# Reading a nanobody interface, variant by variant

The starting design is a nanobody that sits against a helical stretch and neighbouring strands of its target, a putative quinol monooxygenase from Fundidesulfovibrio.

Target sequence: MPQVTVVATLVAKKGCDQELEKLLRGLVGHSRKDEGCVQYDLHRGIEEPRAYVFYEIWESMELLQKHSKTPHLEALQRDGAALIESRDIKVLEKIA

Starting nanobody: EVQLVESGGGLVQAGGSLRLSCVASGIILETAMMAWYRQPPGNERDWVATIVGGATYYADSVKGRFTVSRDNAKNTLYLQMNSLEPEDTATYYCWDHKHFIWGQGTLVTVSS

Predicted structure:
């Protein structure tokens, strides 16, 4: 099965960026241990410091979907919901 | 507010077919990454199928037997299940990857 790339952008509500960043940093360590995780990196926006971007590579769509239901992802959804202004998730195929 | 409602489950004999539906409101399915999961009795939820854009993906256990599709006019996601086996018995859920929203589920029971 082909690898999949994910670019996930989360924008913190005003005044919530420090608390959101703490949750997102905690997620990195857990996610990197998930089966099929090839790469899982967190970035902070230079032009918009409230924006955070995950760059992820997974061995397959199945393993990505398995990651999506892990306790650490569910905890982020629960604890982070009030901190997030917007999110955008792109699932990509590498073509070059 | 995003809401997902599954339907179409029921009792079916092994070898039979069912089509599940998931009606969405508050999101536009045409551009969404949507998935079907199932939870066998006493077990965790397992991934079944995903549709995003024009692409579809399937777990190995259902490949060739199940087809995910959508009707954009009705904002409805479908799972066509053919050649059903007793191991397919589970509560089936649709899931919105972007909003992390689950439906209430619809029970499928496959008898031998």
């Amino acid at each position: 099965m082909p690898q999949v790339t994910v670019v996930a952008t989360l924008v913190a509500k005003k005044g919530c960026d420090q608390e959101l960043e703490k949750l997102l940093r905690g997620l990195v360590g857990h996610s990197r241990k998930d089966e099929g995780c090839v790469q899982y990196d967190l970035h902070r926006g230079i032009e918009e410091p409230r924006a955070y971007v995950f760059y992820e590579i997974w061995e397959s769509m199945e393993l990505l979907q398995k990651h999506s239901k892990t306790p650490h992802l569910e905890a982020l959804q629960r604890d982070g919901a009030a901190l997030i202004e917007s999110r955008d998730i792109k699932v990509l195929e590498k073509i070059a | 507010e995003v809401q997902l409602v599954e339907s179409g489950g029921g009792l079916v004999q092994a070898g039979g077919s069912l089509r599940l539906s998931c009606v969405a409101s508050g999101i536009i399915l045409e551009t969404a990454m949507m998935a079907w999961y199932r939870q066998p009795p006493g077990n965790e939820r397992d991934w079944v199928a995903t549709i995003v854009g024009g692409a579809t993906y399937y777990a190995d256990s259902v490949k060739g037997r199940f087809t995910v599709s959508r009707d954009n006019a009705k904002n409805t996601l479908y799972l066509q299940m053919n050649s059903l086996e007793p191991e397919d018995t589970a509560t089936y859920y649709c899931w919105d990857h972007k909003h992390f929203i689950w439906g209430q589920g619809t029970l499928v029971t496959v008898s031998s």

Every structure and outcome here comes from computer prediction, and none from an experiment. Residues are numbered sequentially along each chain, not by an antibody scheme.

The nanobody's framework does much of the touching. Its Y37 hydrogen-bonds to target Q65, its E44 forms a salt bridge with target K69, and its R45 backbone hydrogen-bonds to that same lysine. Its W47 lies against target M61, E62 and Q65, while its D60 sits near the like-charged E62.

From the nanobody's loops, M33, T50 and Y57 gather around target M61. In CDR3, W95 meets target S68, H97 meets target I89, and F100 reaches target L73, Q77 and R87.

All substitutions are in the nanobody. Each variant is made from and compared with the parent sequence, meaning the best design so far.

## 1. Y57I and F100T

Problem: Y57 rests on target M61, and F100 on target L73, Q77 and R87. What happens when both rings give way to smaller, branched side chains?

Solution: The variant underperforms in silico and has no reliable pose. Lost ring surface may be responsible, but the two substitutions cannot be judged separately.

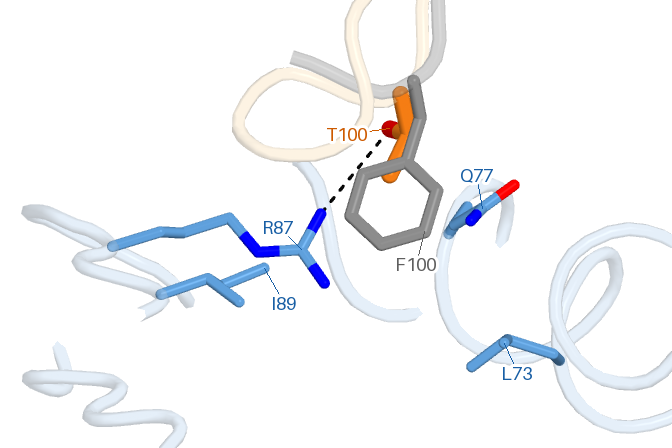
F100T beside target L73, Q77, R87 and I89, with the old side chain gray, the new one orange and target residues blue. The close-ups each come from a single predicted structure, whose polar contacts are dashed; the text counts only contacts that most of the models share.

## 2. A35Y and T50S

Problem: A35 only grazes target Q65, and T50 leans on target M61. How does enlarging the first and trimming the second turn out?

Solution: Predicted affinity decreases, and the placement becomes uncertain. Tyrosine may crowd the helix, or serine may miss the contact supplied by threonine's methyl group.

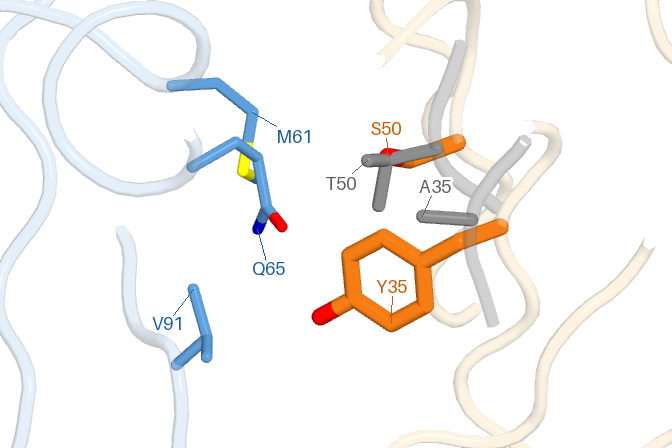
A35Y and T50S with target M61, Q65 and V91.

## 3. A55R

Problem: A55, in CDR2, has no lasting contact with the target. What does a long, positively charged side chain do here?

Solution: The variant outperforms in silico and becomes the parent sequence. R55 forms a salt bridge with E93 in a target loop, the likely source of the gain. Elsewhere, nanobody W102 picks up target K69, while the R45 backbone hydrogen bond, W47's contact with target M61 and H97's with target I89 drop away.

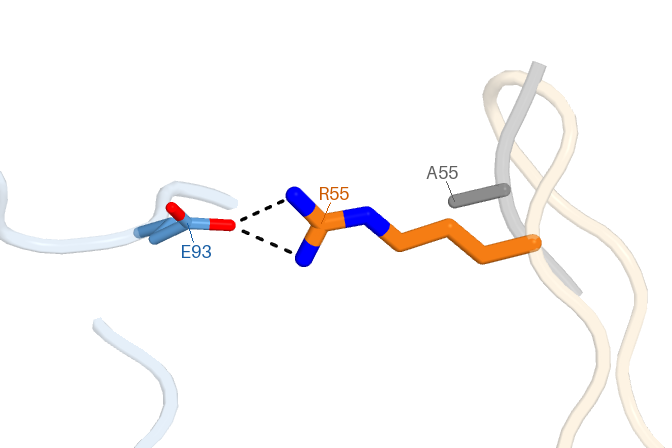
A55R with target E93.

## 4. R55G

Problem: R55 pairs with target E93. What follows from replacing it with flexible glycine?

Solution: The substitution is predicted to be harmful, and no dependable pose emerges. Glycine cannot make the salt bridge and may also loosen the loop. R55 stays.

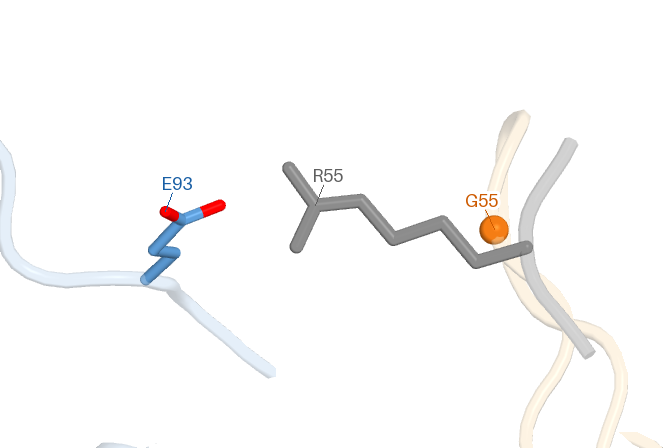
R55G with target E93.

## 5. M33I and T56I

Problem: M33 starts out touching target M61 and V91, while T56 has no steady partner. How does isoleucine fare at both positions?

Solution: Predicted affinity increases, and both substitutions enter the parent sequence. I33 lies against target I89, I56 still has no steady partner, and nanobody W47 regains target M61. A compact hydrophobic side chain plausibly suits the strand surface at I89, although neither substitution is tested alone.

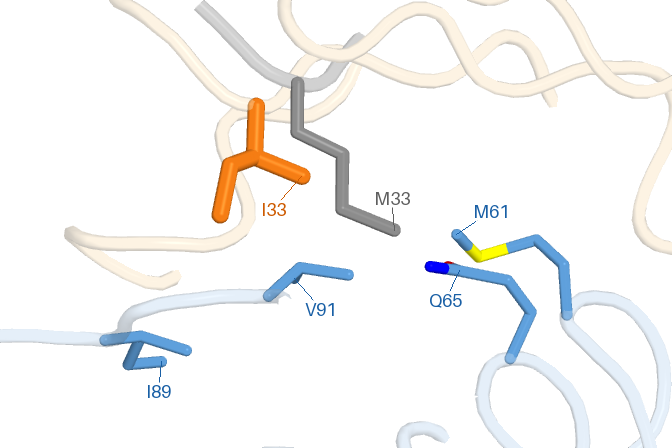
M33I with target M61, Q65, I89 and V91.

## 6. A35H and W95S

Problem: A35 brushes target Q65, and W95 covers target S68. Can a ring be added at one site and removed at the other?

Solution: The variant underperforms badly in silico, with no trustworthy pose. Serine offers little of tryptophan's broad surface, and histidine may be too bulky beside the helix. Either could explain the loss.

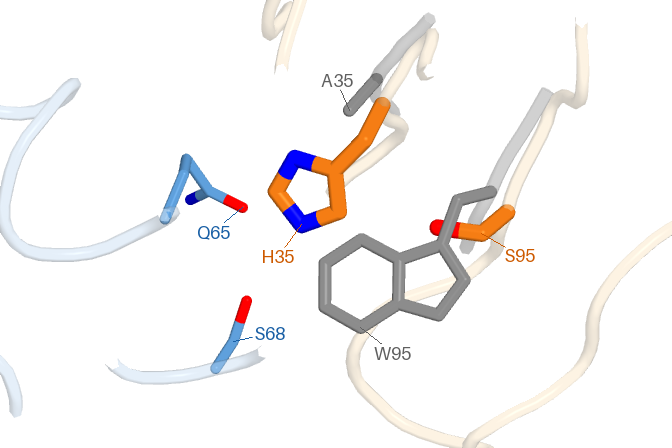
A35H and W95S with target Q65 and S68.

## 7. Y57F and W95A

Problem: Y57 contacts target M61, and W95 contacts target S68. What comes of removing the tyrosine's hydroxyl and the tryptophan's rings?

Solution: Predicted affinity decreases sharply. F57 still touches target M61, whereas A95 holds no steady contact. That points toward the missing tryptophan, though the hydroxyl may matter too.

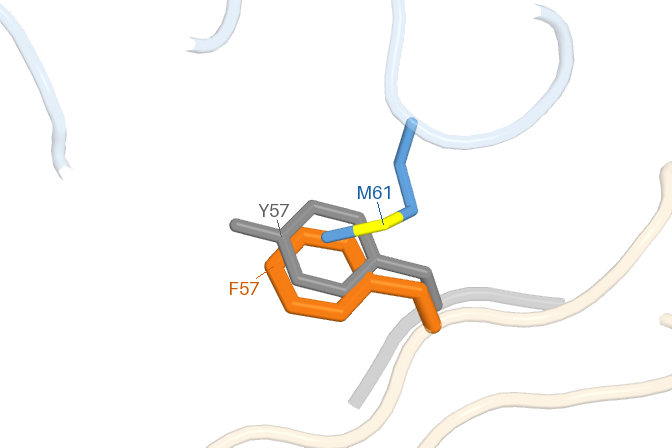
Y57F with target M61.

## 8. I33V and Y57F

Problem: I33 sits against target I89, and Y57 against target M61. Does a small trim to each matter?

Solution: The pair is predicted to be harmful. V33 touches target V91 instead of I89, and F57 keeps target M61. Either trim could be at fault. Variant 7 shares Y57F and falls further, which suggests that W95A carries a cost of its own.

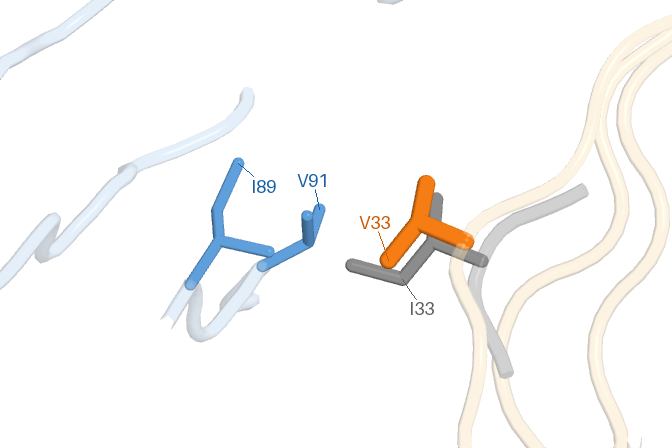
I33V with target I89 and V91.

## 9. E30R and I33F

Problem: E30 makes no steady target contact, and I33 touches target I89. What is the effect of a charge reversal together with an aromatic ring?

Solution: Predicted affinity is essentially unchanged, so the parent sequence stays. F33 spans target I89 and V91, while R30 finds no partner. The strand surface seems to accommodate a ring without rewarding the extra contact.

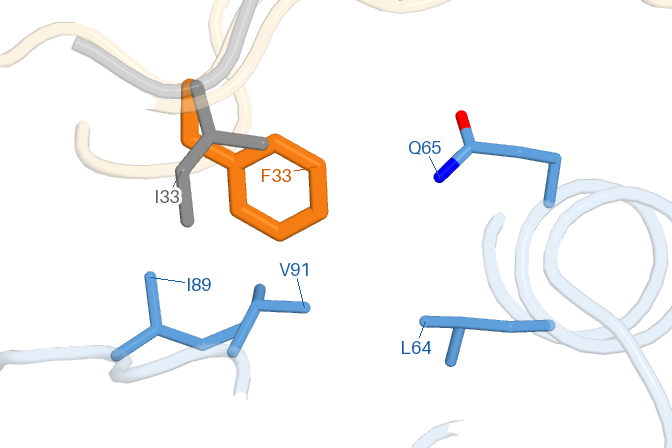
I33F with target L64, Q65, I89 and V91.

## 10. E30R

Problem: E30 has no regular partner on the target. What does the charge reversal do by itself?

Solution: It is predicted to be harmless but brings no gain, and is not kept. R30 also stays clear of the target, probably explaining the indifference. By comparison, I33F in variant 9 looks roughly neutral too.

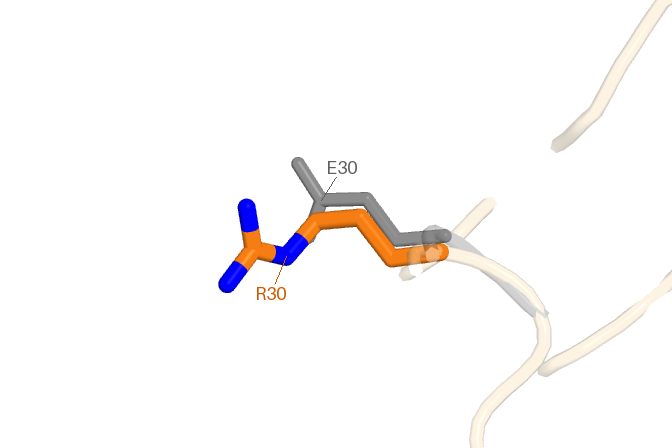
E30R, with no target residue near enough to draw.

## 11. A35L and H97L

Problem: A35 skims target Q65. In the present parent sequence, H97 touches target L64 and hydrogen-bonds to Q65. How do leucines perform in their place?

Solution: This variant underperforms by a wide margin in silico. L35 presses on target Q65, L97 meets target I89 instead of histidine's partners, and nanobody Y37 gains a hydrogen bond to target S68. The new contacts do not explain the drop. Crowding at 35 or losing target L64 might.

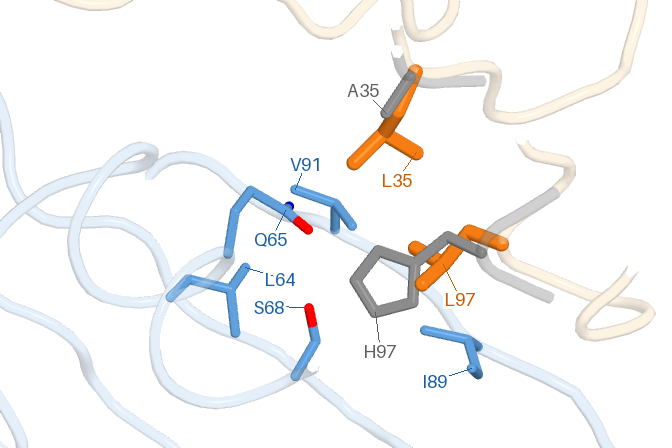
H97L and A35L with target L64, Q65, S68, I89 and V91.

## 12. Y57P and F100W

Problem: Y57 lies on target M61, and F100 now meets target Q77 and R87. What do proline and a larger ring bring?

Solution: Predicted affinity falls steeply, and the nanobody cannot be placed with confidence. Proline may distort the backbone at the end of CDR2, and tryptophan may not fit where phenylalanine does.

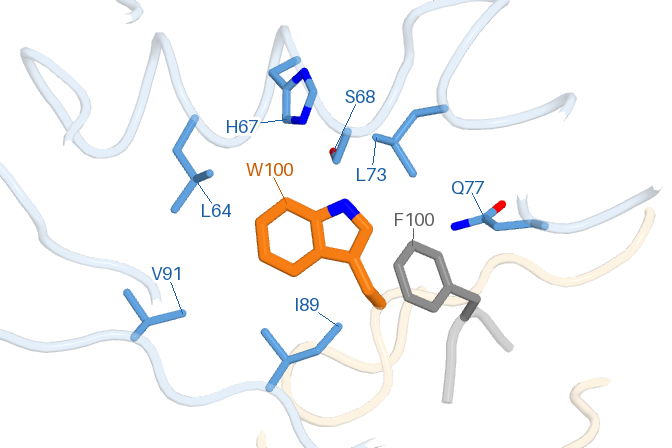
F100W with target L64, H67, S68, L73, Q77, I89 and V91.

## 13. I33L and V52R

Problem: I33 contacts target I89, while V52 lightly touches target M61 and V91. How does an isomer at 33 combine with arginine at 52?

Solution: The combination is predicted to be very harmful and leaves the pose unresolved. Arginine would bring a bulky charge beside hydrophobic target residues, a plausible penalty, though leucine's different shape may contribute.

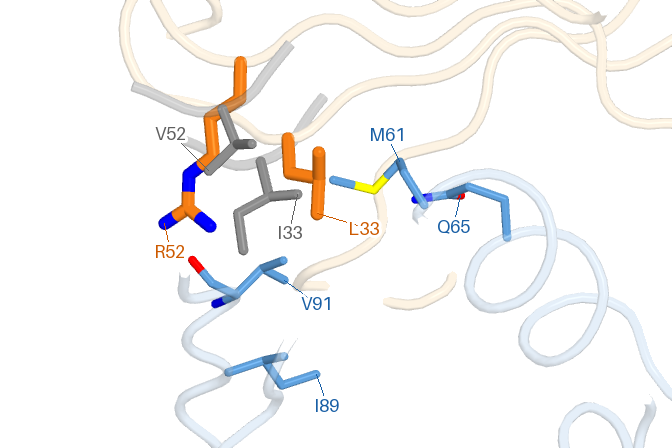
V52R and I33L with target M61, Q65, I89 and V91.

## 14. T50N

Problem: T50 nestles against target M61. Can asparagine, another small polar residue, stand in?

Solution: Predicted affinity decreases greatly, with no settled pose. This substitution comes alone, so the loss belongs to position 50. Like serine in variant 2, asparagine lacks threonine's branched shape and methyl group, which probably suit the neighbouring methionine.

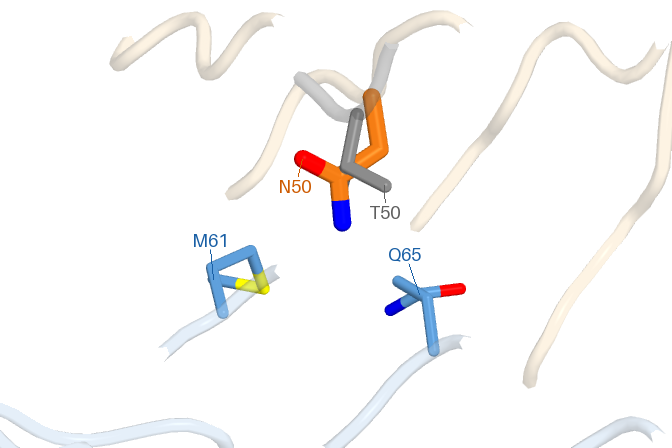
T50N with target M61 and Q65.

## 15. A35G and Y57K

Problem: A35 is at the edge of contact with target Q65, and Y57 covers target M61. What results from glycine and lysine here?

Solution: In silico, the variant underperforms severely and yields no convincing pose. Lysine replaces a flat ring with a flexible, charged chain beside methionine, while glycine may destabilize the nanobody's own strand. Their shares are unknown.

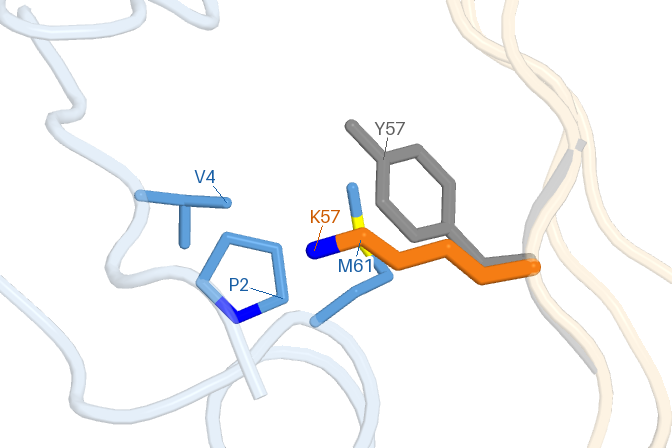
Y57K, with the variant laid onto the earlier design's pose, beside target P2, V4 and M61.

## 16. I33L and R55Y

Problem: I33 touches target I89, and R55 bridges to target E93. How do leucine and tyrosine compare?

Solution: They are predicted to be strongly harmful together, and the binding arrangement is unclear. Tyrosine cannot supply the positive charge that target E93 appears to favor. I33L also features in variant 13, so it remains a suspect.

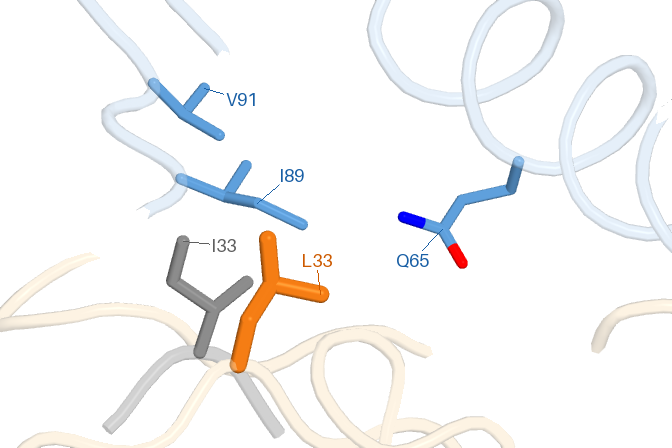
I33L with target Q65, I89 and V91.

## 17. Y57M and F100H

Problem: Y57 meets target M61, and F100 meets target Q77 and R87. What happens with a flexible hydrophobic chain at 57 and a polar ring at 100?

Solution: A large decrease in predicted affinity follows, without a reliable pose. Methionine may lack the flat face of tyrosine, and histidine offers less nonpolar surface than phenylalanine. Either might loosen the fit.

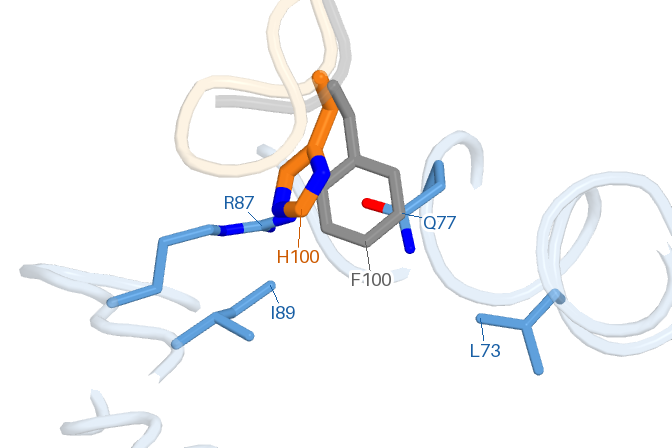
F100H, with the variant laid onto the earlier design's pose, beside target L73, Q77, R87 and I89.

## 18. E30R and H97M

Problem: E30 has no steady target contact, while H97 touches target L64 and hydrogen-bonds to Q65. How do arginine and methionine fare?

Solution: The pair is predicted to be helpful and becomes the parent sequence. M97 reaches both target L64 and I89, nanobody R45 settles against target K69, and R30 remains unengaged. Because E30R alone is neutral, H97M probably supplies the gain. Its flexible chain seems to link the hydrophobic residues of helix and strand, whereas leucine in variant 11 reaches only I89.

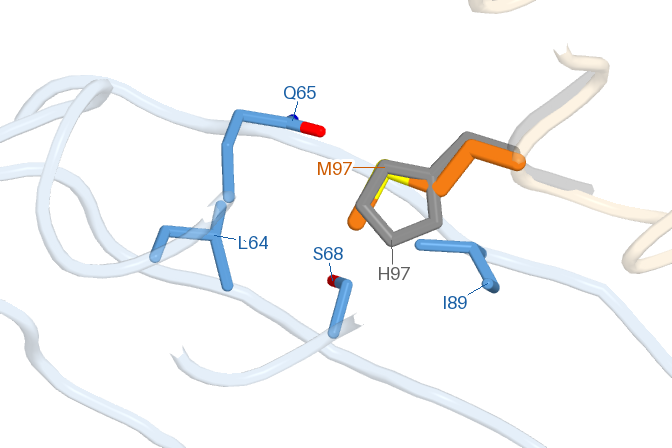
H97M with target L64, Q65, S68 and I89.

## 19. Y57V and W95Q

Problem: Y57 rests against target M61, and W95 against target S68. Can valine and glutamine take over?

Solution: The variant underperforms heavily in silico. V57 keeps target M61, but Q95 merely brushes target Q65. Nanobody Y37 and T50 gain hydrogen bonds to target S68 and Q65 respectively, and R45 trades packing against target K69 for a backbone hydrogen bond. These bonds apparently cannot make up for the lost aromatic surface.

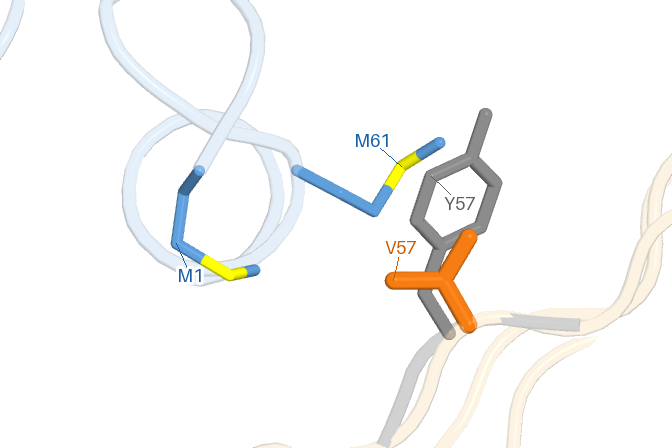
Y57V with target M1 and M61.

## The resulting design

The best design is variant 18, carrying E30R, M33I, A55R, T56I and H97M. It far outperforms the starting design in silico, and its modelled interface is moderately confident.

Final nanobody: EVQLVESGGGLVQAGGSLRLSCVASGIILRTAIMAWYRQPPGNERDWVATIVGGRIYYADSVKGRFTVSRDNAKNTLYLQMNSLEPEDTATYYCWDMKHFIWGQGTLVTVSS

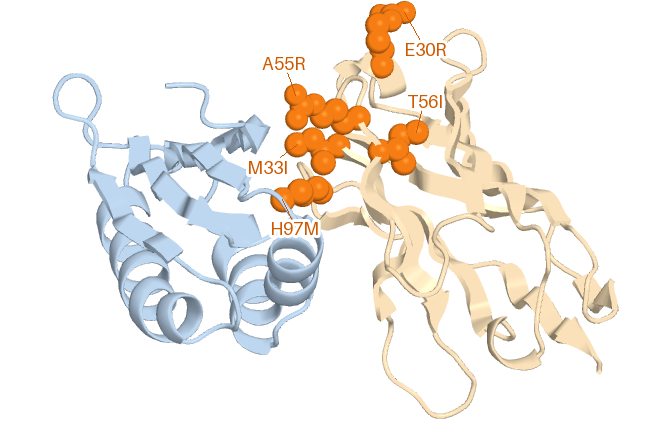
The whole final complex, with the target pale blue, the nanobody pale orange and side chains that differ from the start as orange spheres.

## What this target wants

The predictions favor a positive charge at nanobody position 55, facing target E93, and hydrophobic side chains toward target L64 and I89. Methionine suits position 97. Isoleucine suits 33, where phenylalanine also seems tolerated.

Around target M61, they favor keeping nanobody T50 and Y57, with W95 against target S68 and F100 against target L73 and Q77. Only T50 among these is tested alone, but every variant that alters any of them underperforms.

In the final model, nanobody Y37, E44, R45 and W47 hold the helical face running from target M61 to K69, and nanobody K98 forms a salt bridge with target D88. None of these is substituted, so their importance is inferred from contacts alone.

The predictions argue against losing the charge at 55 or replacing threonine at 50. On weaker evidence from paired substitutions, they also disfavor changing alanine at 35, leucine or valine at 33, arginine at 52, and giving up aromatic surface in exchange for extra hydrogen bonds.